# Tuning a nanobody against a HepT-like protein

The target is a HepT-like domain-containing protein from Microcystis, and the sequence used here may be just one domain of it.

Target sequence: MTNLSIQDRINQELNKIFQALQQLEIFLRELSHQSNVMYQNALINSIALNLHGVYTGIERIFEAIAKKIDQRFPTGDKWHRDLLEQMSVDIPRVRKAVITEETRLILDELRRFRQIED

Starting nanobody: EVQLQASGGGLVQAGGSLRLSCAASGRTVSRLNMAWFRQAPGKEREFVTAINWFLGITSYTDSVKGRFTISRDNAKNTVYLEMNSLKPEDTAVYYCATREDRSLNFGLNAGDYDYWGQGTQVTVSS

Computed backbone of the complex, before any changes:
């Protein structure tokens, strides 16, 4: 029962992430053909918004895994970074790593981008 | 804090080419929004081109499109301006500048940039 509920939550977030990725593809393609600086700036802002949405969706999935499967959620000022680290390690008798170390580094870079988008 | 050093200026005949360099220290150029401005005698500094750190997207003022190319070399921590098909109207002191990477947008005004290099003179003779 609990696993079915978490799977539904993960699928909902994955659908939102997919929609944001589709928007990113459209805006990146349009940006590659645009030479007007004001339109370039508008497209860049739209790309940044959708990237923020992708990271937020991924983080919500990791929060669900931490709370419902690991039954352990990082606390403190660095919990966003600690959550990524938690997803990158095996937890014996519970689950294998959700992401590789390479993926963790990429997501950490995206996390930092989210914090300084303004 | 970041320090910028522009170089590569000189005298060149119309139709010629030149490559300017902007070496950065204190920060990596892959994390900087970098721009080139120029100032002709008796005129204000005007935007020439920029490259943003986030996507490496470039923008150019209309008068240089197709003739100038901005690029960066992360290994040398340097931004370049390749100038082709130079015209006497391109004669100016060229400056490189950077802004804090909090904004992803291109700034078109000199006031949008926080750190400036010393200028390098480009003179195009007819």
């Amino acid at each position: 029962m609990t696993n079915l509920s978490i799977q539904d939550r993960i699928n909902q977030e994955l659908n939102k992430i997919f929609q944001a990725l589709q928007q990113l593809e459209i805006f990146l393609r349009e940006l590659s053909h645009q030479s007007n600086v004001m339109y370039q700036n508008a497209l860049i802002n739209s790309i940044a918004l959708n990237l923020h949405g992708v990271y937020t969706g991924i983080e919500r999935i990791f929060e669900a895994i931490a709370k419902k499967i690991d039954q352990r959620f990082p606390t403190g000022d660095k919990w966003h970074r600690d959550l990524l680290e938690q997803m990158s390690v095996d937890i014996p008798r519970v689950r294998k790593a959700v992401i590789t170390e390479e993926t963790r580094l990429i997501l950490d870079e995206l996390r930092r981008f989210r914090q300084i988008e303004d | 804090e970041v320090q910028l050093q522009a170089s590569g200026g000189g005298l060149v005949q119309a139709g010629g080419s030149l490559r300017l360099s902007c070496a950065a220290s204190g920060r990596t150029v892959s994390r900087l929004n970098m721009a080139w401005f120029r100032q002709a005698p008796g005129k204000e500094r005007e935007f020439v081109t920029a490259i943003n750190w986030f996507l490496g997207i470039t923008s150019y003022t209309d008068s240089v499109k197709g003739r100038f190319t901005i690029s960066r070399d992360n290994a040398k921590n340097t931004v370049y301006l390749e100038m082709n098909s130079l015209k006497p109207e391109d004669t100016a002191v060229y400056y490189c500048a950077t802004r804090e990477d909090r904004s992803l947008n291109f700034g078109l005004n000199a006031g949008d940039y926080d750190y400036w290099g010393q200028g390098t003179q480009v003179t195009v003779s007819s």

The site is mostly helical. It offers hydrophobic side chains, including target L31, V37, I44, I47, L51 and F113, alongside the polar Q40, N41 and N45. The binder meets it mainly through the CDR2 and CDR3 loops. Numbering runs sequentially along each chain rather than following an antibody scheme.

All structures and binding effects here are computed, and none is measured. Each candidate is built on the running best and compared with it.

## L55H and L108W

For L55H with L108W, the verdict is a large predicted loss. Beforehand, CDR2's L55 grazes target L28 and L31, and CDR3's L108 rests on target V37. The candidate cannot be placed reliably, so either histidine's polarity or tryptophan's bulk could be responsible.

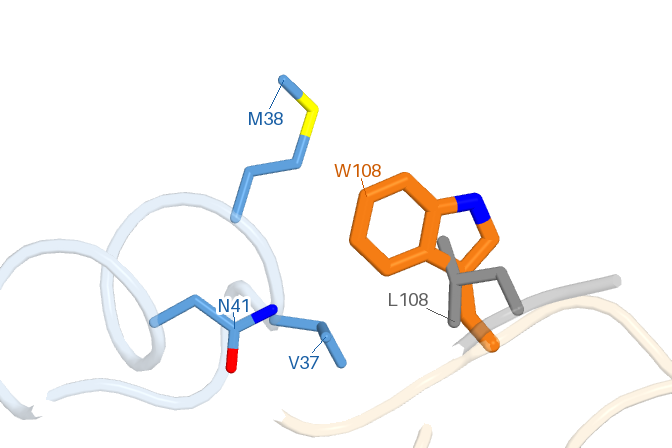
L108W near target V37, M38 and N41, with the old side chain gray, the new one orange and target residues blue. The close-ups each come from a single predicted structure, whose polar contacts are dashed; the description keeps to bonds found in a majority of the models.

## L104I and G107Q

These two CDR3 swaps are flagged as a predicted affinity gain. Leucine at 104 lies against target I44 and F113, while isoleucine keeps only I44. Position 107 has no lasting contact either way. The contacts do not explain the gain, and both swaps enter the running best.

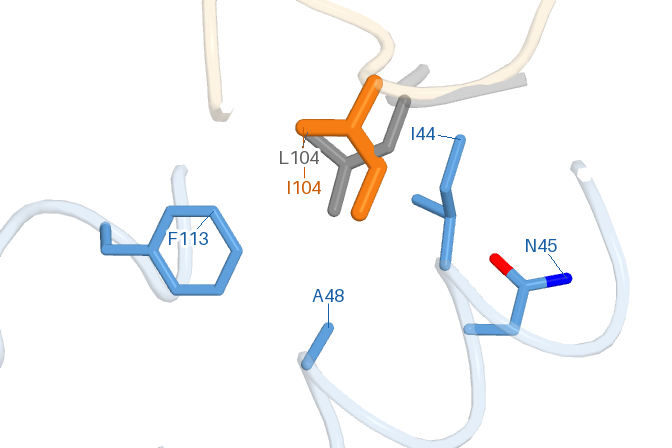
L104I beside target I44, N45, A48 and F113.

## S59T, I104F and L108Q

The S59T, I104F and L108Q variant is expected to lose affinity. T59 in CDR2 retains the hydrogen bond to target Q40, and Q108 still meets target V37, though with a more polar side chain. F104 extends from target I44 to A48 and F113. Binder R102 gains target I116, but binder W53 loses F113, so the new ring may be displacing an existing contact.

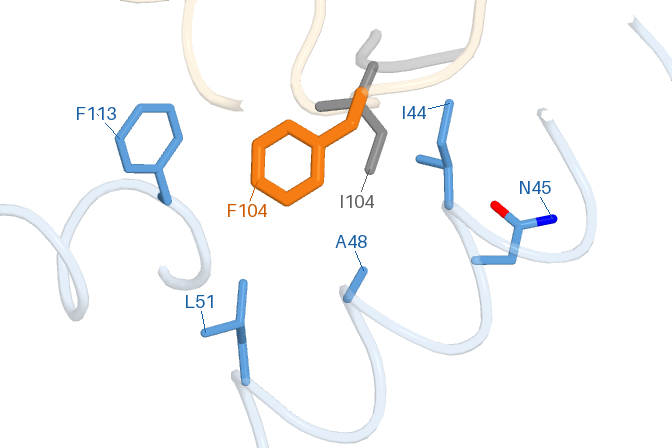
I104F among target I44, N45, A48, L51 and F113.

## I57A, E100R and L108V

The verdict on I57A, E100R and L108V is a predicted gain. In CDR2, alanine gives up isoleucine's packing against target L31 and only brushes L31 and I44. V108 still covers target V37. CDR3 position 100 reverses its charge without steadily touching the target. Smaller side chains might let the loops settle better, but no swap is isolated. All three carry forward.

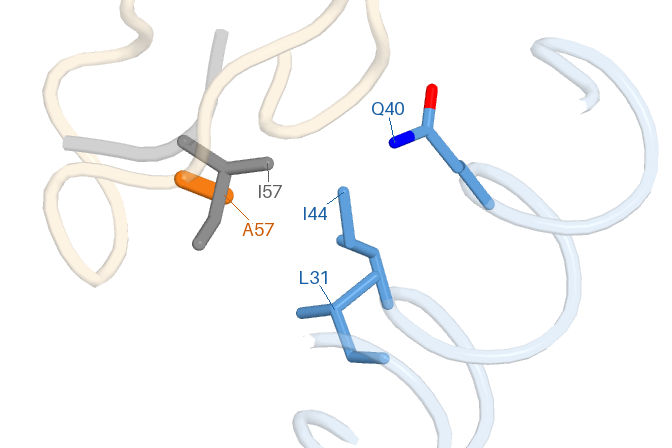
I57A near target L31, Q40 and I44.

## S103V

S103V registers as neutral for predicted affinity. Neither side chain at this CDR3 position holds a contact with the target, so the added hydrophobic surface apparently has nothing to bury itself against. Serine stays.

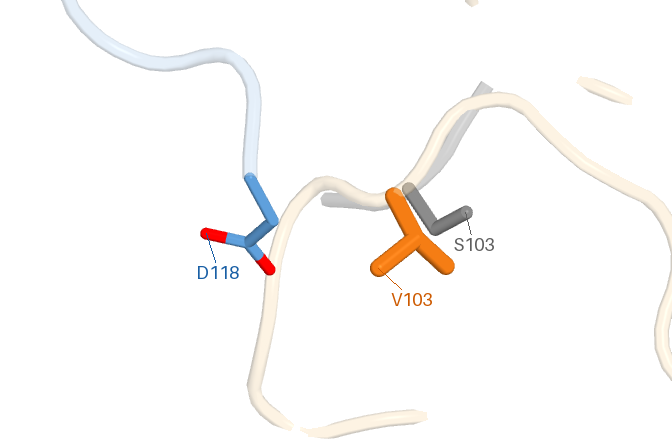
S103V with target D118.

## S59G and N105G

The variant with S59G and N105G is predicted to bind far more weakly. Binder S59 hydrogen-bonds to target Q40, while CDR3's N105 lies against target N41 and hydrogen-bonds to N45. The glycines leave only glancing contacts, and framework K65 also loses its hydrogen bond to target S35. Missing polar partners and looser loops are both plausible causes.

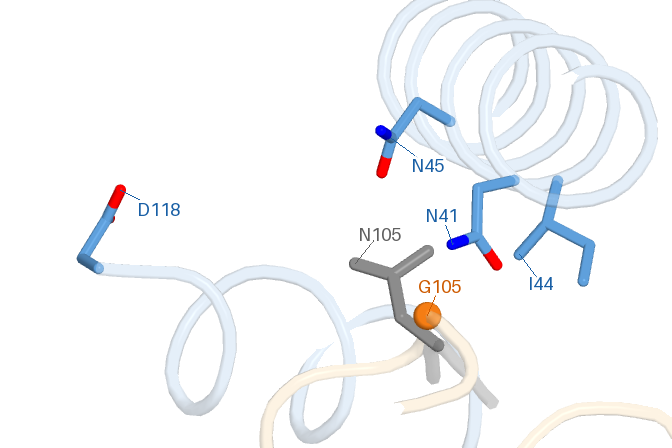
N105G near target N41, I44, N45 and D118.

## F54M, S103T and I104F

For F54M, S103T and I104F, the call is a predicted loss. CDR2's F54 nestles among target I44, I47, A48, L51 and F113, whereas methionine reaches only F113. F104 adds target A48, and T103 stays off the interface. A flexible chain probably fills this hydrophobic patch less well than a flat ring, although I104F may share the blame.

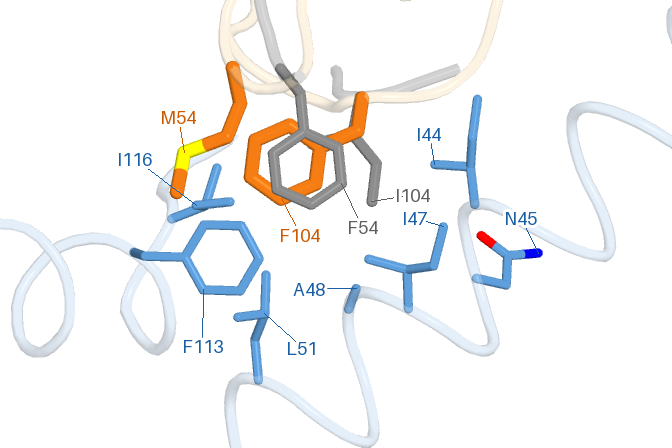
F54M and I104F among target I44, I47, A48, L51 and F113.

## N52L

N52L is flagged as a predicted affinity gain. Both side chains at this CDR2 position only skim target I44, so the contacts offer little explanation. Leucine may suit that nonpolar neighbor better than an amide does, or it may support the loop's shape. L52 joins the running best.

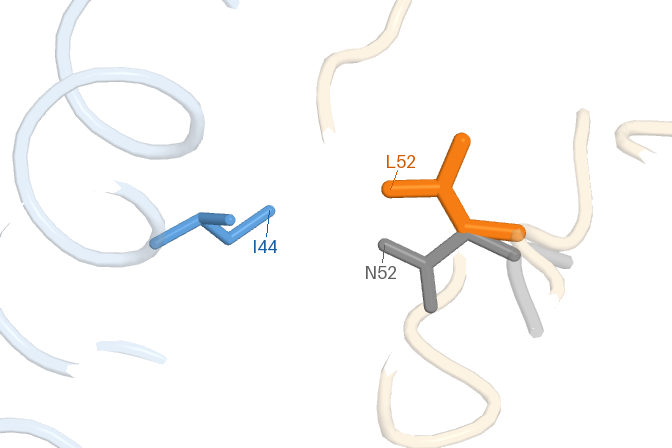
N52L beside target I44.

## L55A

The L55A variant loses affinity in the model. In the running best, binder L55 leans on target I47, while alanine holds no contact at all. Because this swap comes alone, it suggests that leucine's hydrophobic reach matters.

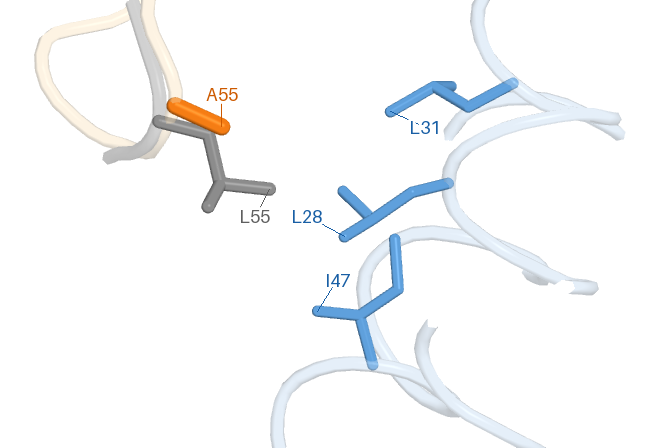
L55A near target L28, L31 and I47.

## L52R, L55Y and A57S

The verdict on L52R, L55Y and A57S is a steep predicted loss. The original CDR2 residues all face hydrocarbon: L52 and A57 graze target I44, and L55 meets target I47. The swaps bring a charge and two hydroxyls to this greasy surface, a likely mismatch, but no dependable pose emerges to show which matters.

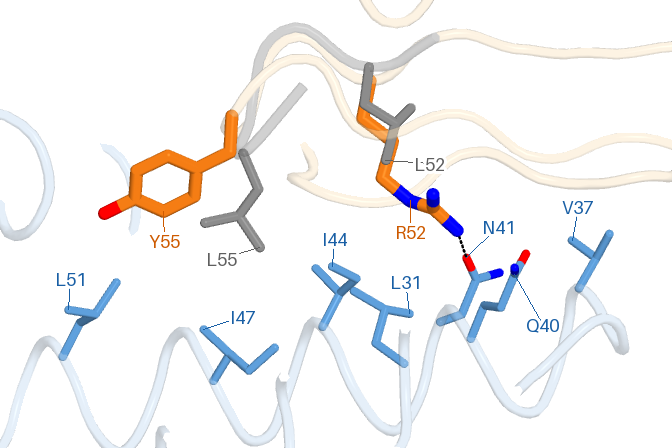
L52R and L55Y with target L31, V37, Q40, N41, I44, I47 and L51.

## R102F

R102F reads as no real change in predicted affinity. This CDR3 arginine only just reaches target I116, and phenylalanine finds no stable partner. Binder F106 picks up target V37 without evident benefit. Position 102 seems peripheral, and arginine stays.

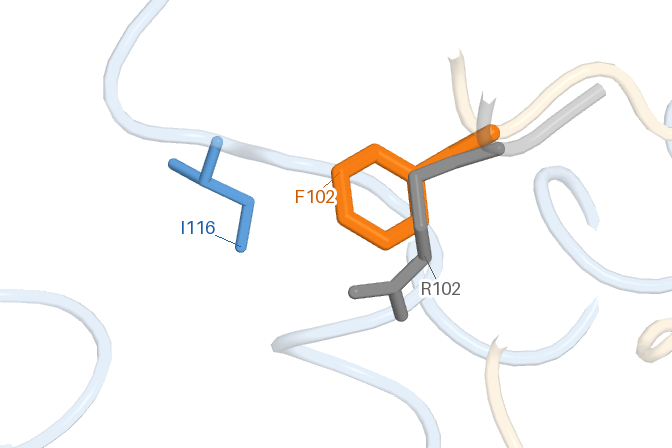
R102F near target I116.

## F106K

The F106K variant is expected to lose a great deal of affinity. CDR3's F106 lies across target Q40, N41 and I44, and its backbone hydrogen-bonds to N41. With lysine, the binder has no trustworthy placement. A flexible, charged chain probably cannot replace the ring's broad packing surface.

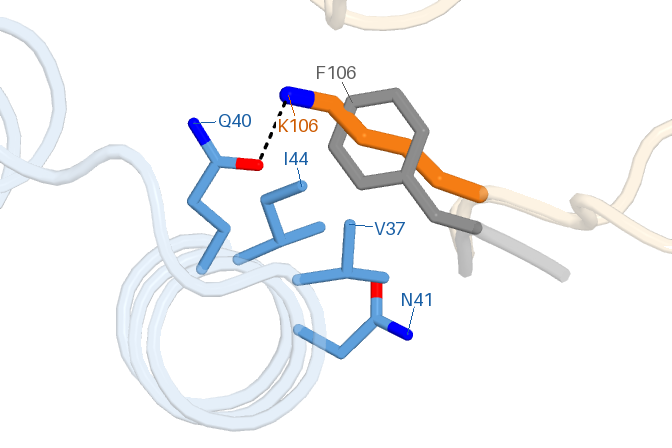
F106K among target V37, Q40, N41 and I44.

## T58L and V108L

For T58L with V108L, the predicted verdict is neutral. CDR2 position 58 hydrogen-bonds to target Q40 through its backbone, which leucine preserves. At 108, leucine covers target V37 just as valine does. Neither swap is kept.

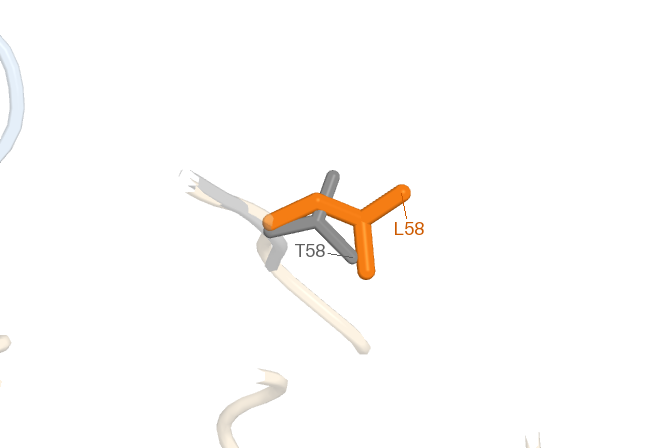
T58L, with no target residue close enough to draw.

## L55R

L55R is flagged as a large predicted affinity loss. Arginine trades leucine's contact with target I47 for one with target L28, and neighboring binder F54 loses target A48. A charge among these hydrophobic residues is probably costly, and it appears to disturb the packing next door.

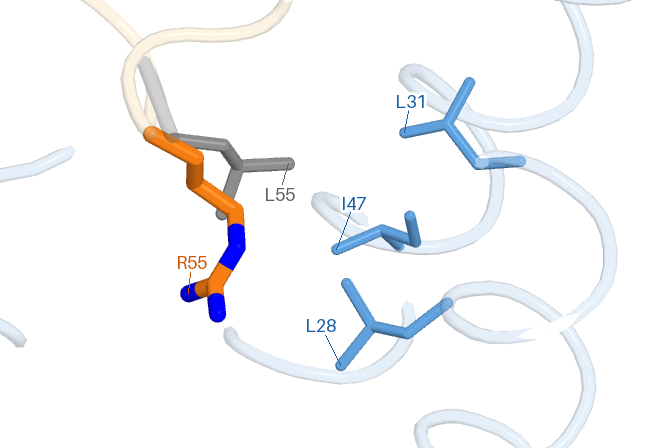
L55R near target L28, L31 and I47.

## L55N and F106G

The variant carrying L55N and F106G is predicted to bind much more weakly. It removes both the leucine on target I47 and the ring on target Q40, N41 and I44, and no convincing pose results. Each position has already proved sensitive alone, so either swap might suffice.

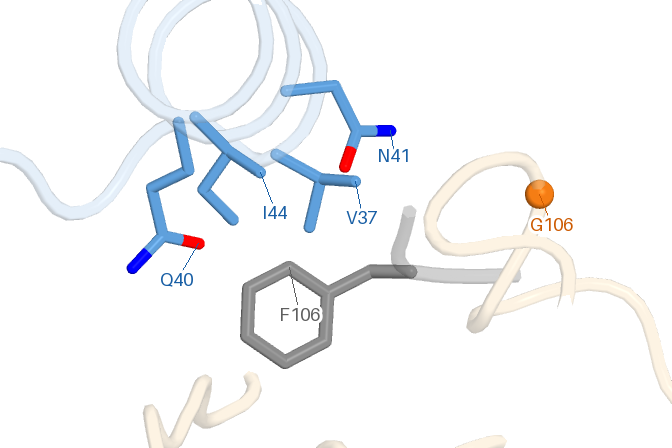
F106G with target V37, Q40, N41 and I44, the variant overlaid on the earlier design's pose.

## T58N

The verdict on T58N is no predicted change. The backbone hydrogen bond to target Q40 survives with asparagine, as it does with leucine, which suggests the side chain matters little. Threonine stays.

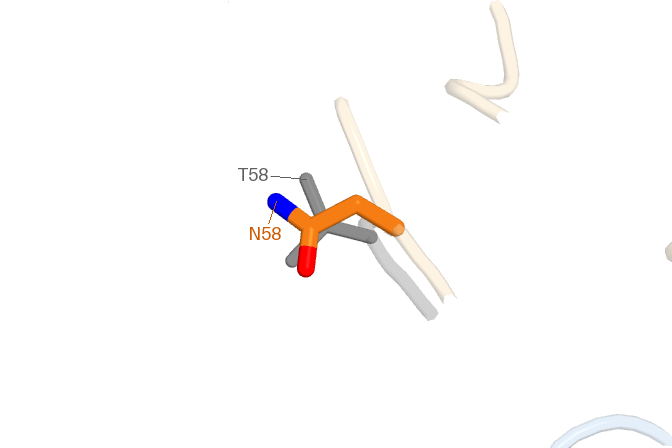
T58N, with no target residue within drawing range.

## N109E

N109E comes up neutral for predicted affinity. This CDR3 position makes no sustained target contact before or after, so the new negative charge presumably faces solvent. The swap is not kept.

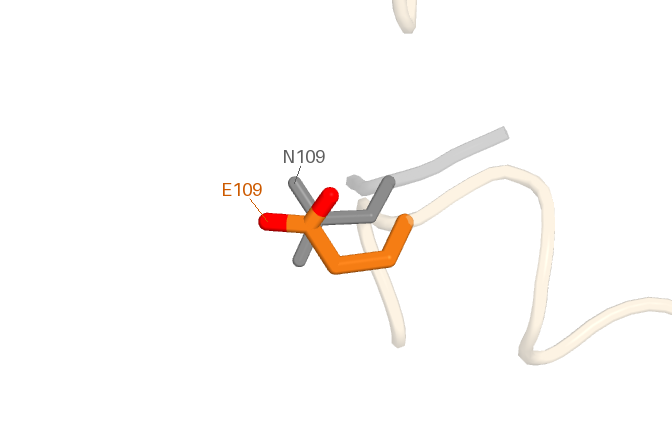
N109E, with no target residue near enough to show.

## F54L and I104Y

The F54L and I104Y variant is expected to lose affinity. Leucine at 54 retains only target F113 from the ring's broad patch. Y104 adds target N45, A48 and E117 to its I44 contact and hydrogen-bonds to E117. Binder F106 gains target V37, while binder R31 comes near the like-charged target R112. The new contacts apparently fail to offset the lost packing and possible repulsion, though the two swaps cannot be separated.

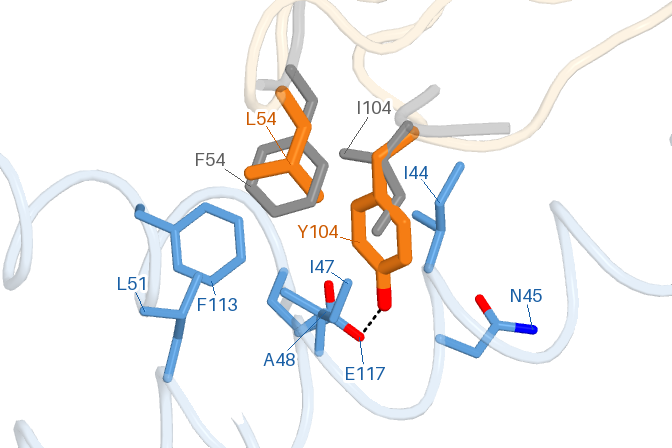
F54L and I104Y among target I44, N45, I47, A48, L51, F113 and E117.

## The resulting design

The best design overall carries N52L, I57A, E100R, L104I, G107Q and L108V. It is predicted to bind far better than the start, with moderate confidence in the modelled interface.

Final sequence: EVQLQASGGGLVQAGGSLRLSCAASGRTVSRLNMAWFRQAPGKEREFVTAILWFLGATSYTDSVKGRFTISRDNAKNTVYLEMNSLKPEDTAVYYCATRRDRSINFQVNAGDYDYWGQGTQVTVSS

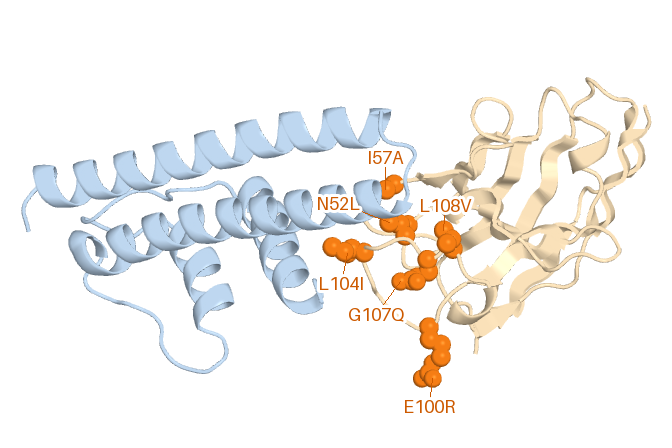
The final complex, with the target pale blue, the binder pale orange and side chains that differ from the start as orange spheres.

## What this target wants

The predictions favor a hydrophobic CDR2: a ring at binder 54 spanning target I44, I47, A48, L51 and F113, leucine at 55 against target I47, and W53 on target F113 and I116. Leucine also beats asparagine at binder 52.

In CDR3, they favor F106 across target Q40, N41 and I44, with medium aliphatic side chains at 104 and 108 for target I44 and V37. The favored design also keeps hydrogen bonds from binder S59 and the backbone of 58 to target Q40, and from binder N105 to target N45. Side chains at binder 58, 102, 103 and 109 look tolerant.

The predictions argue against shrinking or charging binder 55, replacing F106 with lysine, and putting glycine at both 59 and 105. Candidates that remove the ring at 54 or add one at 104 also fare worse, though those swaps never appear alone.